The target is a PriB/PriC domain protein from Xanthomonadaceae, annotated as a primosomal replication protein. Its sequence, possibly a single domain, is: MPTPAQTMLEMYLAAEAAVLQGQSFRMGERQLNRADLAEIRAGRREWEAKVNMQARGGGRVSVSLADFRERE

The starting binder is a nanobody of 125 residues: QVQLQESGGGLVQAGGSLRLSCAASGRPVSSYVMGWYRQAPGKEREFVATIIRGGGEIYADSVKGRFTISRDNAKNTVYLQMNSLKPEDTAVYYCAAARSSINLNSGDPSSYDYWGQGTQVTVSS

The site on the target includes a helix face running from Thr7 to Gln21, a turn at Gln23 leading into the strand Ser24 to Arg26, and the C-terminal stretch from Leu65 to Glu72. Numbering is sequential along each chain and follows no antibody scheme. Every structure and binding effect here is computed, and none is measured. The starting nanobody has no reliably modelled position on the target, and each mutant is built on the best design so far and compared with it.

What is your verdict on Ile58→His + Tyr59→Asn: tighter, looser or the same binding?

Prediction: Looser. These neighbouring swaps in CDR2, the second binding loop, replace largely hydrophobic side chains with more polar ones. Neither the start nor the mutant can be placed with confidence, so contacts cannot explain the drop. The start remains the best design so far.

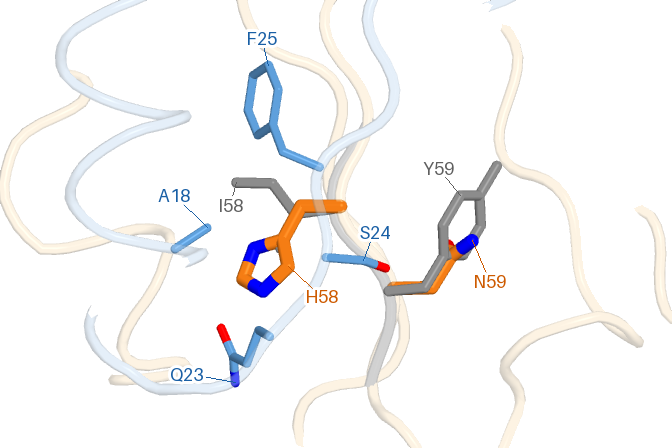
Ile58→His + Tyr59→Asn near target Ala18, Gln23, Ser24 and Phe25, with the old binder laid onto the new pose, old side chains gray, new ones orange and target residues blue. These views use one predicted model apiece and draw its polar contacts as dashes; some don't hold up in repeat predictions, and the text doesn't count them.

Is Gly54→Ala a good idea or a bad idea for binding?

Prediction: A good idea, with a large rise in computed affinity. The nanobody now takes a definite pose, in which Ala54 of CDR2 rests against target Met11. The added methyl group probably supplies a small hydrophobic contact, and it may also restrain a loop that glycine leaves flexible. Ala54 is carried forward.

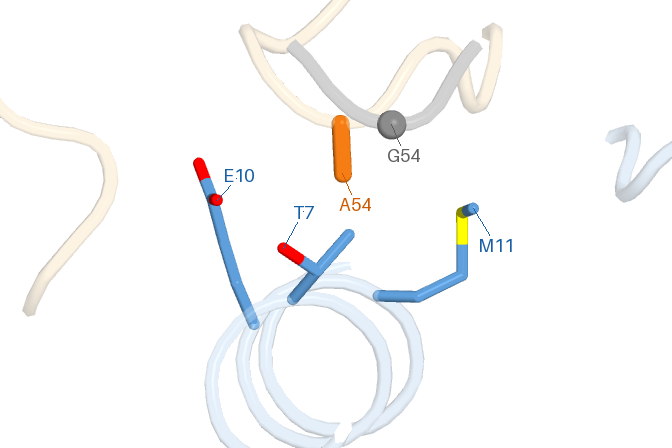
Gly54→Ala beside target Thr7, Glu10 and Met11.

After Ala54→Pro + Tyr112→Trp, does the nanobody bind more or less avidly?

Prediction: Far less avidly, it seems. Before the swaps, Ala54 touches target Met11, while Tyr112 in CDR3 has no lasting contact. Afterwards no dependable pose emerges. Proline may distort CDR2, though its effect cannot be separated from the tryptophan's.

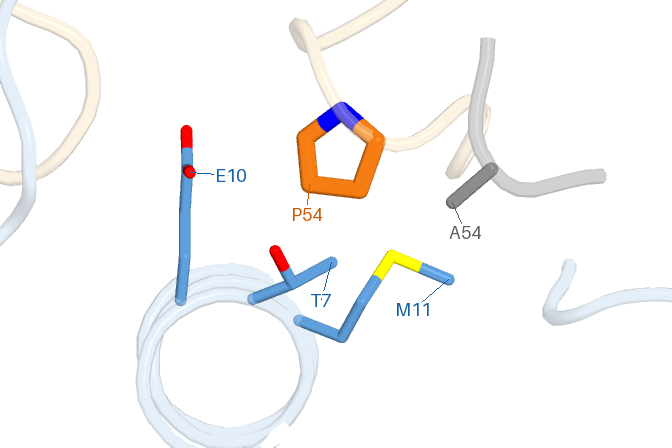
Ala54→Pro with target Thr7, Glu10 and Met11.

Tighter, looser or the same: how do you judge Gly56→Thr + Tyr59→Arg?

Prediction: Much looser. In CDR2, Gly56 only grazes target Met11, Phe25 and Arg26, and Tyr59 makes a backbone-to-backbone hydrogen bond with target Ser24. The mutant has no settled pose. A branched threonine could crowd the loop, or the new arginine could be repelled by target Arg26.

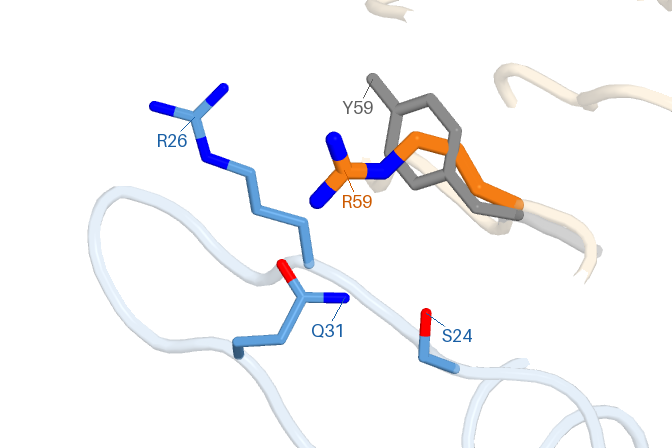
Tyr59→Arg, laid onto the earlier design's pose, near target Ser24, Arg26 and Gln31.

How about Ala54→Thr + Ser101→Ile: good or bad for binding?

Prediction: Bad, as expected binding drops steeply. Ala54 lies against target Met11, and Ser101 in CDR3 both touches and hydrogen-bonds to target Glu10. With the swaps, the nanobody's placement becomes uncertain. Isoleucine has no hydroxyl to offer the glutamate and threonine adds bulk beside the helix, so either could be responsible.

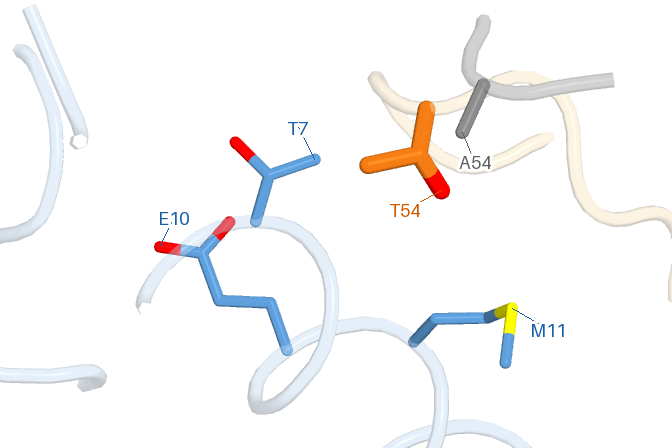
Ala54→Thr next to target Thr7, Glu10 and Met11.

Does Ser106→Val make the nanobody bind more or less avidly?

Prediction: Less avidly, apparently. Ser106 in CDR3 hydrogen-bonds to target Gln23. Valine still leans on that glutamine, but its side chain cannot form the bond, and the nonpolar contact seems a poor substitute.

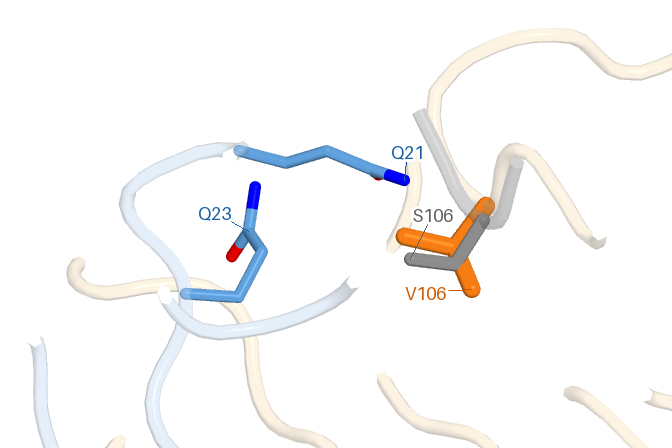
Ser106→Val beside target Gln21 and Gln23.

What do you expect of Ile52→Val + Gly56→Asn: tighter, looser or unchanged?

Prediction: Looser. Ile52 in CDR2 nestles among target Glu10, Met11, Ala14 and Phe25, whereas the shorter valine just brushes target Ala14. Asn56 gains contact with target Met11 and Phe25 and a hydrogen bond to the backbone of target Arg26, but binder Ala54 loses its hold on the methionine. The gains apparently fail to repay the lost packing.

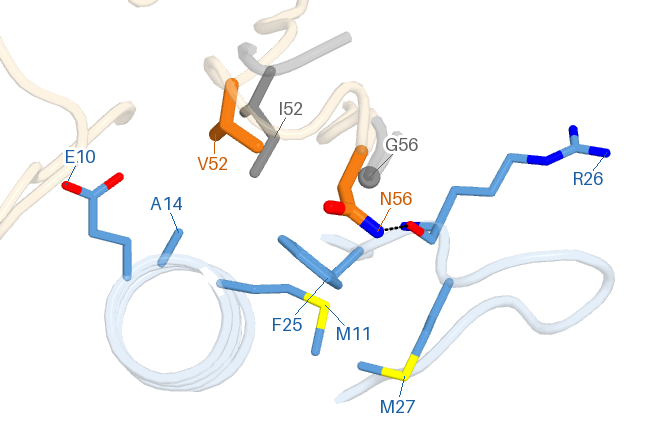
Ile52→Val + Gly56→Asn among target Glu10, Met11, Ala14, Phe25, Arg26 and Met27.

Would you call Glu57→Asp a good or a bad move for binding?

Prediction: A bad move, with a large fall in modelled affinity. Glu57 in CDR2 holds target Arg26 through backbone pairing, packing and a salt bridge. Aspartate keeps the charge but is one methylene shorter, and the mutant finds no convincing pose. This suggests that charge is of little use here without reach.

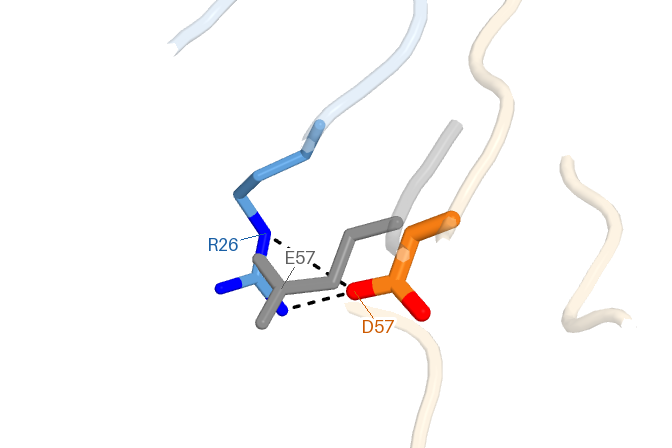
Glu57→Asp with target Arg26.

With Tyr59→Ser, is binding more avid or less?

Prediction: Apparently neither, as binding looks about the same. Serine keeps the hydrogen bond that tyrosine makes to target Ser24. That bond joins the two backbones, which probably explains why the aromatic ring is dispensable. The best design so far stays as it is, with Tyr59.

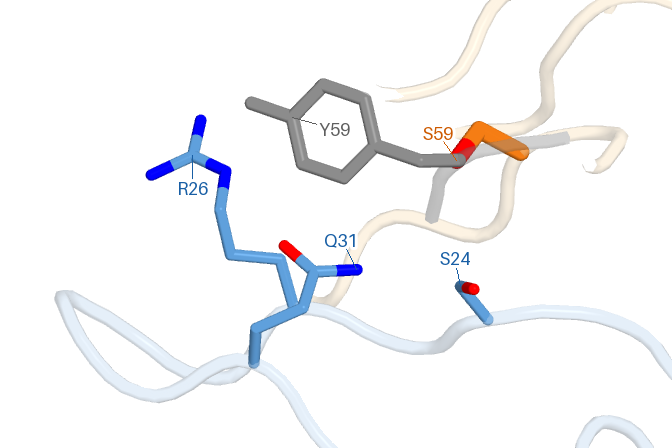
Tyr59→Ser near target Ser24, Arg26 and Gln31.

Your verdict on Ile58→Tyr + Tyr59→Leu: tighter, looser or the same?

Prediction: Far looser. Ile58 fits against target Ala18, Gln23 and Phe25, next to the backbone bond between binder Tyr59 and target Ser24. The mutant cannot be placed reliably. Since position 59 accepts serine, an oversized ring at 58 is the likelier cause, although neither swap is tested alone.

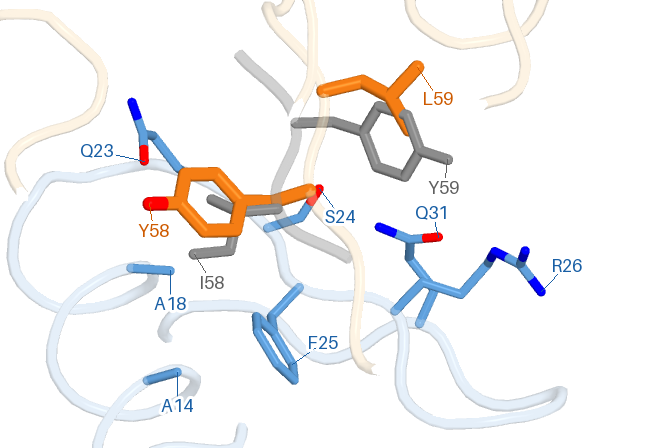
Ile58→Tyr + Tyr59→Leu with target residues including Ala18, Gln23, Ser24 and Phe25.

Ser106→Gly: good idea or bad idea?

Prediction: Bad idea, since computed binding drops. Without the hydroxyl, the hydrogen bond to target Gln23 disappears, and glycine only skims target Gln21 and Gln23. Binder Ile52 also loses contact with target Glu10, so the effect may spread beyond CDR3.

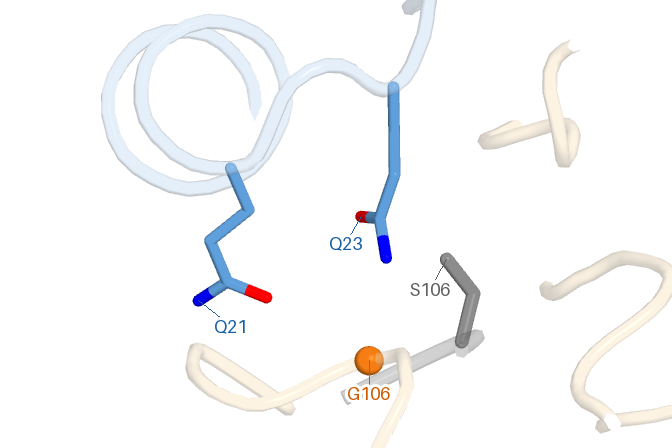
Ser106→Gly alongside target Gln21 and Gln23.

After Ala54→Tyr + Ser106→Phe, is the target held more or less avidly?

Prediction: Much less avidly, it appears. Aromatic rings replace the small side chains that touch target Met11 and hydrogen-bond to target Gln23, and no clear pose survives. Crowding is plausible at either position, and phenylalanine also lacks the serine's hydroxyl.

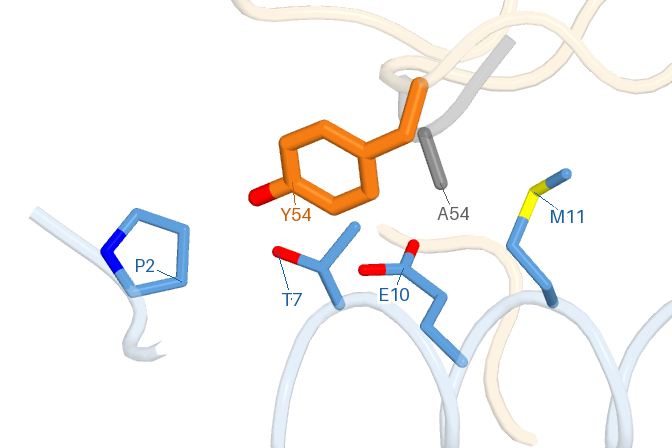
Ala54→Tyr near target Pro2, Thr7, Glu10 and Met11.

Does Glu57→Tyr leave binding tighter, looser or the same?

Prediction: Much looser. Tyrosine preserves the backbone bond and packing with target Arg26 but cannot form the salt bridge. The interface also shifts: binder Arg53, Ala54 and Lys64 gain contacts with target Glu10, Thr7 and Ser24, respectively, while binder Phe47, Ile52 and Tyr59 lose theirs with target Gln23, Glu10 and Ser24. Taken with the aspartate mutant, this suggests that position 57 needs both negative charge and length.

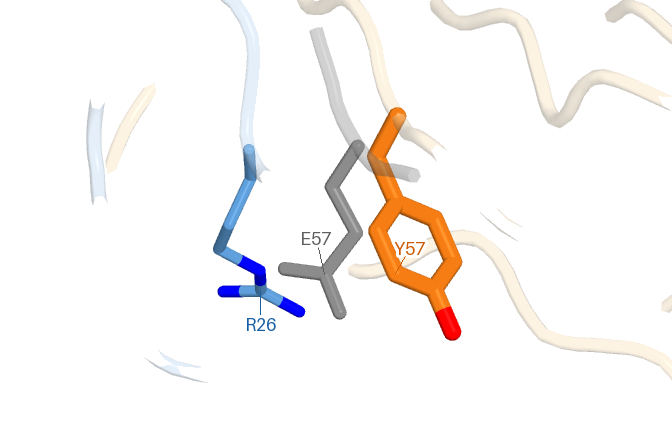
Glu57→Tyr beside target Arg26.

Is Ser106→Lys good or bad for binding?

Prediction: Bad, and the expected loss is large. The hydrogen bond to target Gln23 gives way to one from the lysine's backbone to target Gln21. Binder Asn105 also picks up a backbone bond to that residue and touches target Ala17. These added contacts do not explain so steep a fall, though the long, charged side chain may force an awkward loop shape.

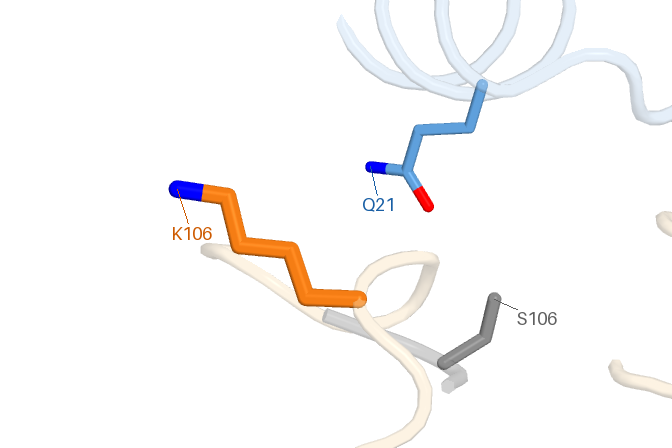
Ser106→Lys near target Gln21, with the old binder laid onto the new pose.

With Arg53→Tyr + Glu57→Ser, will the nanobody bind more or less avidly?

Prediction: Far less avidly, it seems. Arg53 in CDR2 hardly reaches target Glu10, whereas Glu57 is closely engaged with target Arg26. The mutant has no trustworthy pose. Losing the salt bridge would fit the other results at position 57, but the tyrosine may contribute too.

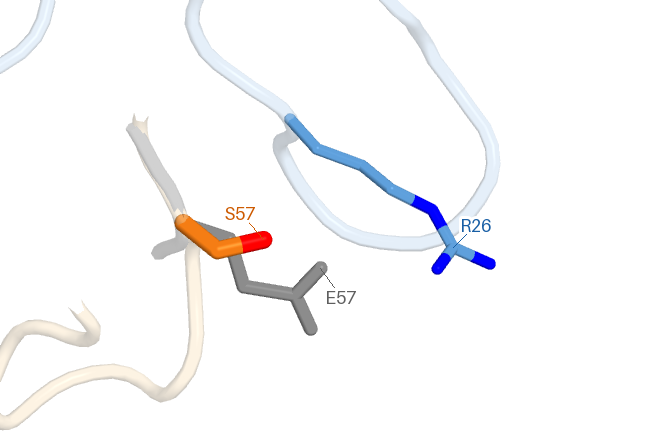
Glu57→Ser, laid onto the earlier design's pose, with target Arg26.

How do you rate Ser106→Gln: tighter, looser or no different?

Prediction: Looser. Glutamine is capable of hydrogen bonding, yet it makes only a glancing contact with target Gln23, the serine's partner. Like valine, glycine and lysine, it fails to reproduce that bond, so the geometry seems to suit a short polar side chain.

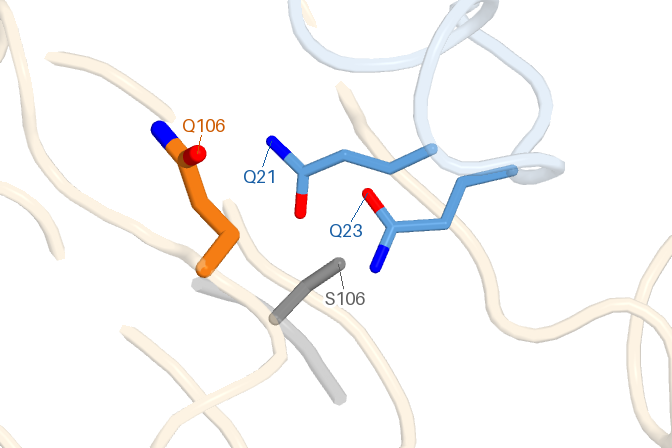
Ser106→Gln next to target Gln21 and Gln23.

And Asn105→Leu: a good idea or a bad one?

Prediction: A bad one, as modelled affinity falls. At this CDR3 position, both side chains make only faint contact with target Gln21, and binder Ile102 actually gains a contact with target Arg69. The contacts leave the loss unexplained.

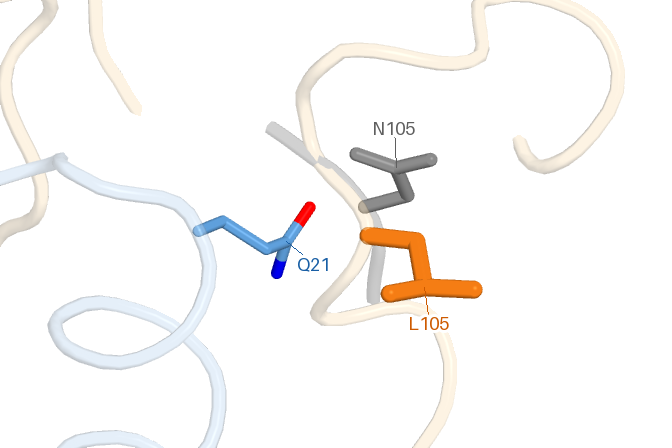
Asn105→Leu with target Gln21.

After Ser31→Asp + Ala98→Leu, does the nanobody bind more or less avidly?

Prediction: Far more avidly, it seems. Position 31 in CDR1 has no stable target contact before or after, and position 98 in CDR3 goes from none to a light touch on target Arg69. The main gains lie elsewhere. Binder Arg53 forms a salt bridge with target Glu70, and binder Arg99 lies against that same glutamate and pairs with its backbone, while binder Ile52 gives up contact with target Glu10.

The effect therefore looks indirect. Leucine may brace CDR3, or aspartate may orient nearby binder arginines toward the target's tail, but neither swap can be credited alone. Both join Ala54 in the best design so far.

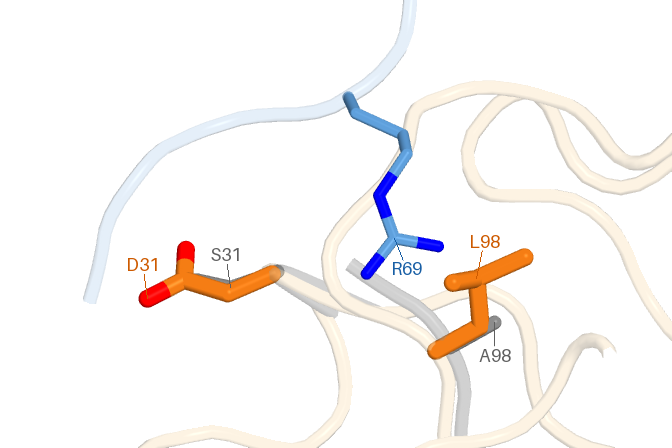
Ser31→Asp + Ala98→Leu with target Arg69, the old binder laid onto the new pose.

What is your verdict on Arg99→Leu + Ile102→Trp: tighter, looser or the same?

Prediction: Far looser. In CDR3, Arg99 packs and forms salt bridges with target Glu70 and Glu72, besides its backbone bond, and leucine keeps none of this. Ile102 sits among target Glu10, Leu13, Ala14 and Phe68, whereas tryptophan lies on target Leu9 and Leu13.

Binder Arg53 also loses its bridge to target Glu70, and binder Ser100 lets go of target Phe68 and Arg69. Binder Ile52, Arg53 and Ser101 gain contacts with target Glu10, but these apparently cannot make up for the weakened hold on the tail. The swaps' separate shares are unknown, and neither is kept.

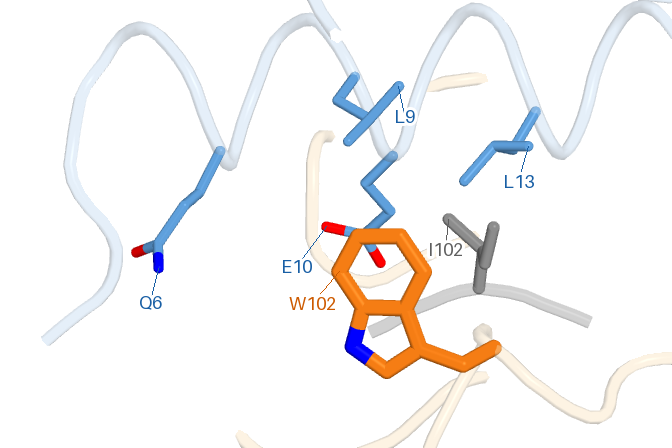
Ile102→Trp near target Gln6, Leu9, Glu10 and Leu13, with the old binder laid onto the new pose.

The best design overall carries Ser31→Asp + Gly54→Ala + Ala98→Leu, has a confidently modelled interface, and is predicted to bind far better than the start. Its sequence is: QVQLQESGGGLVQAGGSLRLSCAASGRPVSDYVMGWYRQAPGKEREFVATIIRAGGEIYADSVKGRFTISRDNAKNTVYLQMNSLKPEDTAVYYCAALRSSINLNSGDPSSYDYWGQGTQVTVSS

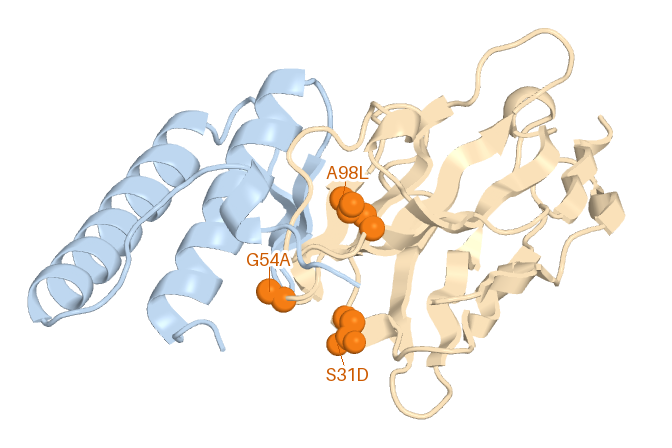
The whole final complex, with the target pale blue, the binder pale orange and the side chains that differ from the start as orange spheres.

What, then, does this target want from a binder? Along its helix and strand, the predictions favor a CDR2 with closely fitted aliphatic side chains: Ile52 against target Met11, Ala14 and Phe25, Ile58 against target Ala18, Gln23 and Phe25, and a small Ala54 on target Met11. Binder positions 57 and 59 pair with the backbone of target Arg26 and Ser24. Position 59 tolerates serine, while 57 favors glutamate, although its salt bridge is not evident in the final model.

At the target's tail, the predictions favor complementary charges. Binder Arg27, Arg53 and Arg99 meet the acidic target pair Glu70 and Glu72, binder Asp113 meets target Arg69, and binder Tyr32 and Tyr114 hydrogen-bond to target Glu72. Asp31 and Leu98, as a pair, appear to support this region indirectly. In CDR3, Ser100 and Ser101 bond to the backbone of target Phe68, while the hydrophobic Ile102 and Leu104 cover target Leu13, Ala14, Ala17, Leu65 and Phe68.

The predictions argue against shortening or neutralizing binder Glu57, putting leucine at 105, or replacing Ser106, even though that serine is not among the final model's main contacts. With less certainty, because the swaps come in pairs, they also discourage larger residues at 54 and changes to Ile52, Ile58, Arg99 or Ile102.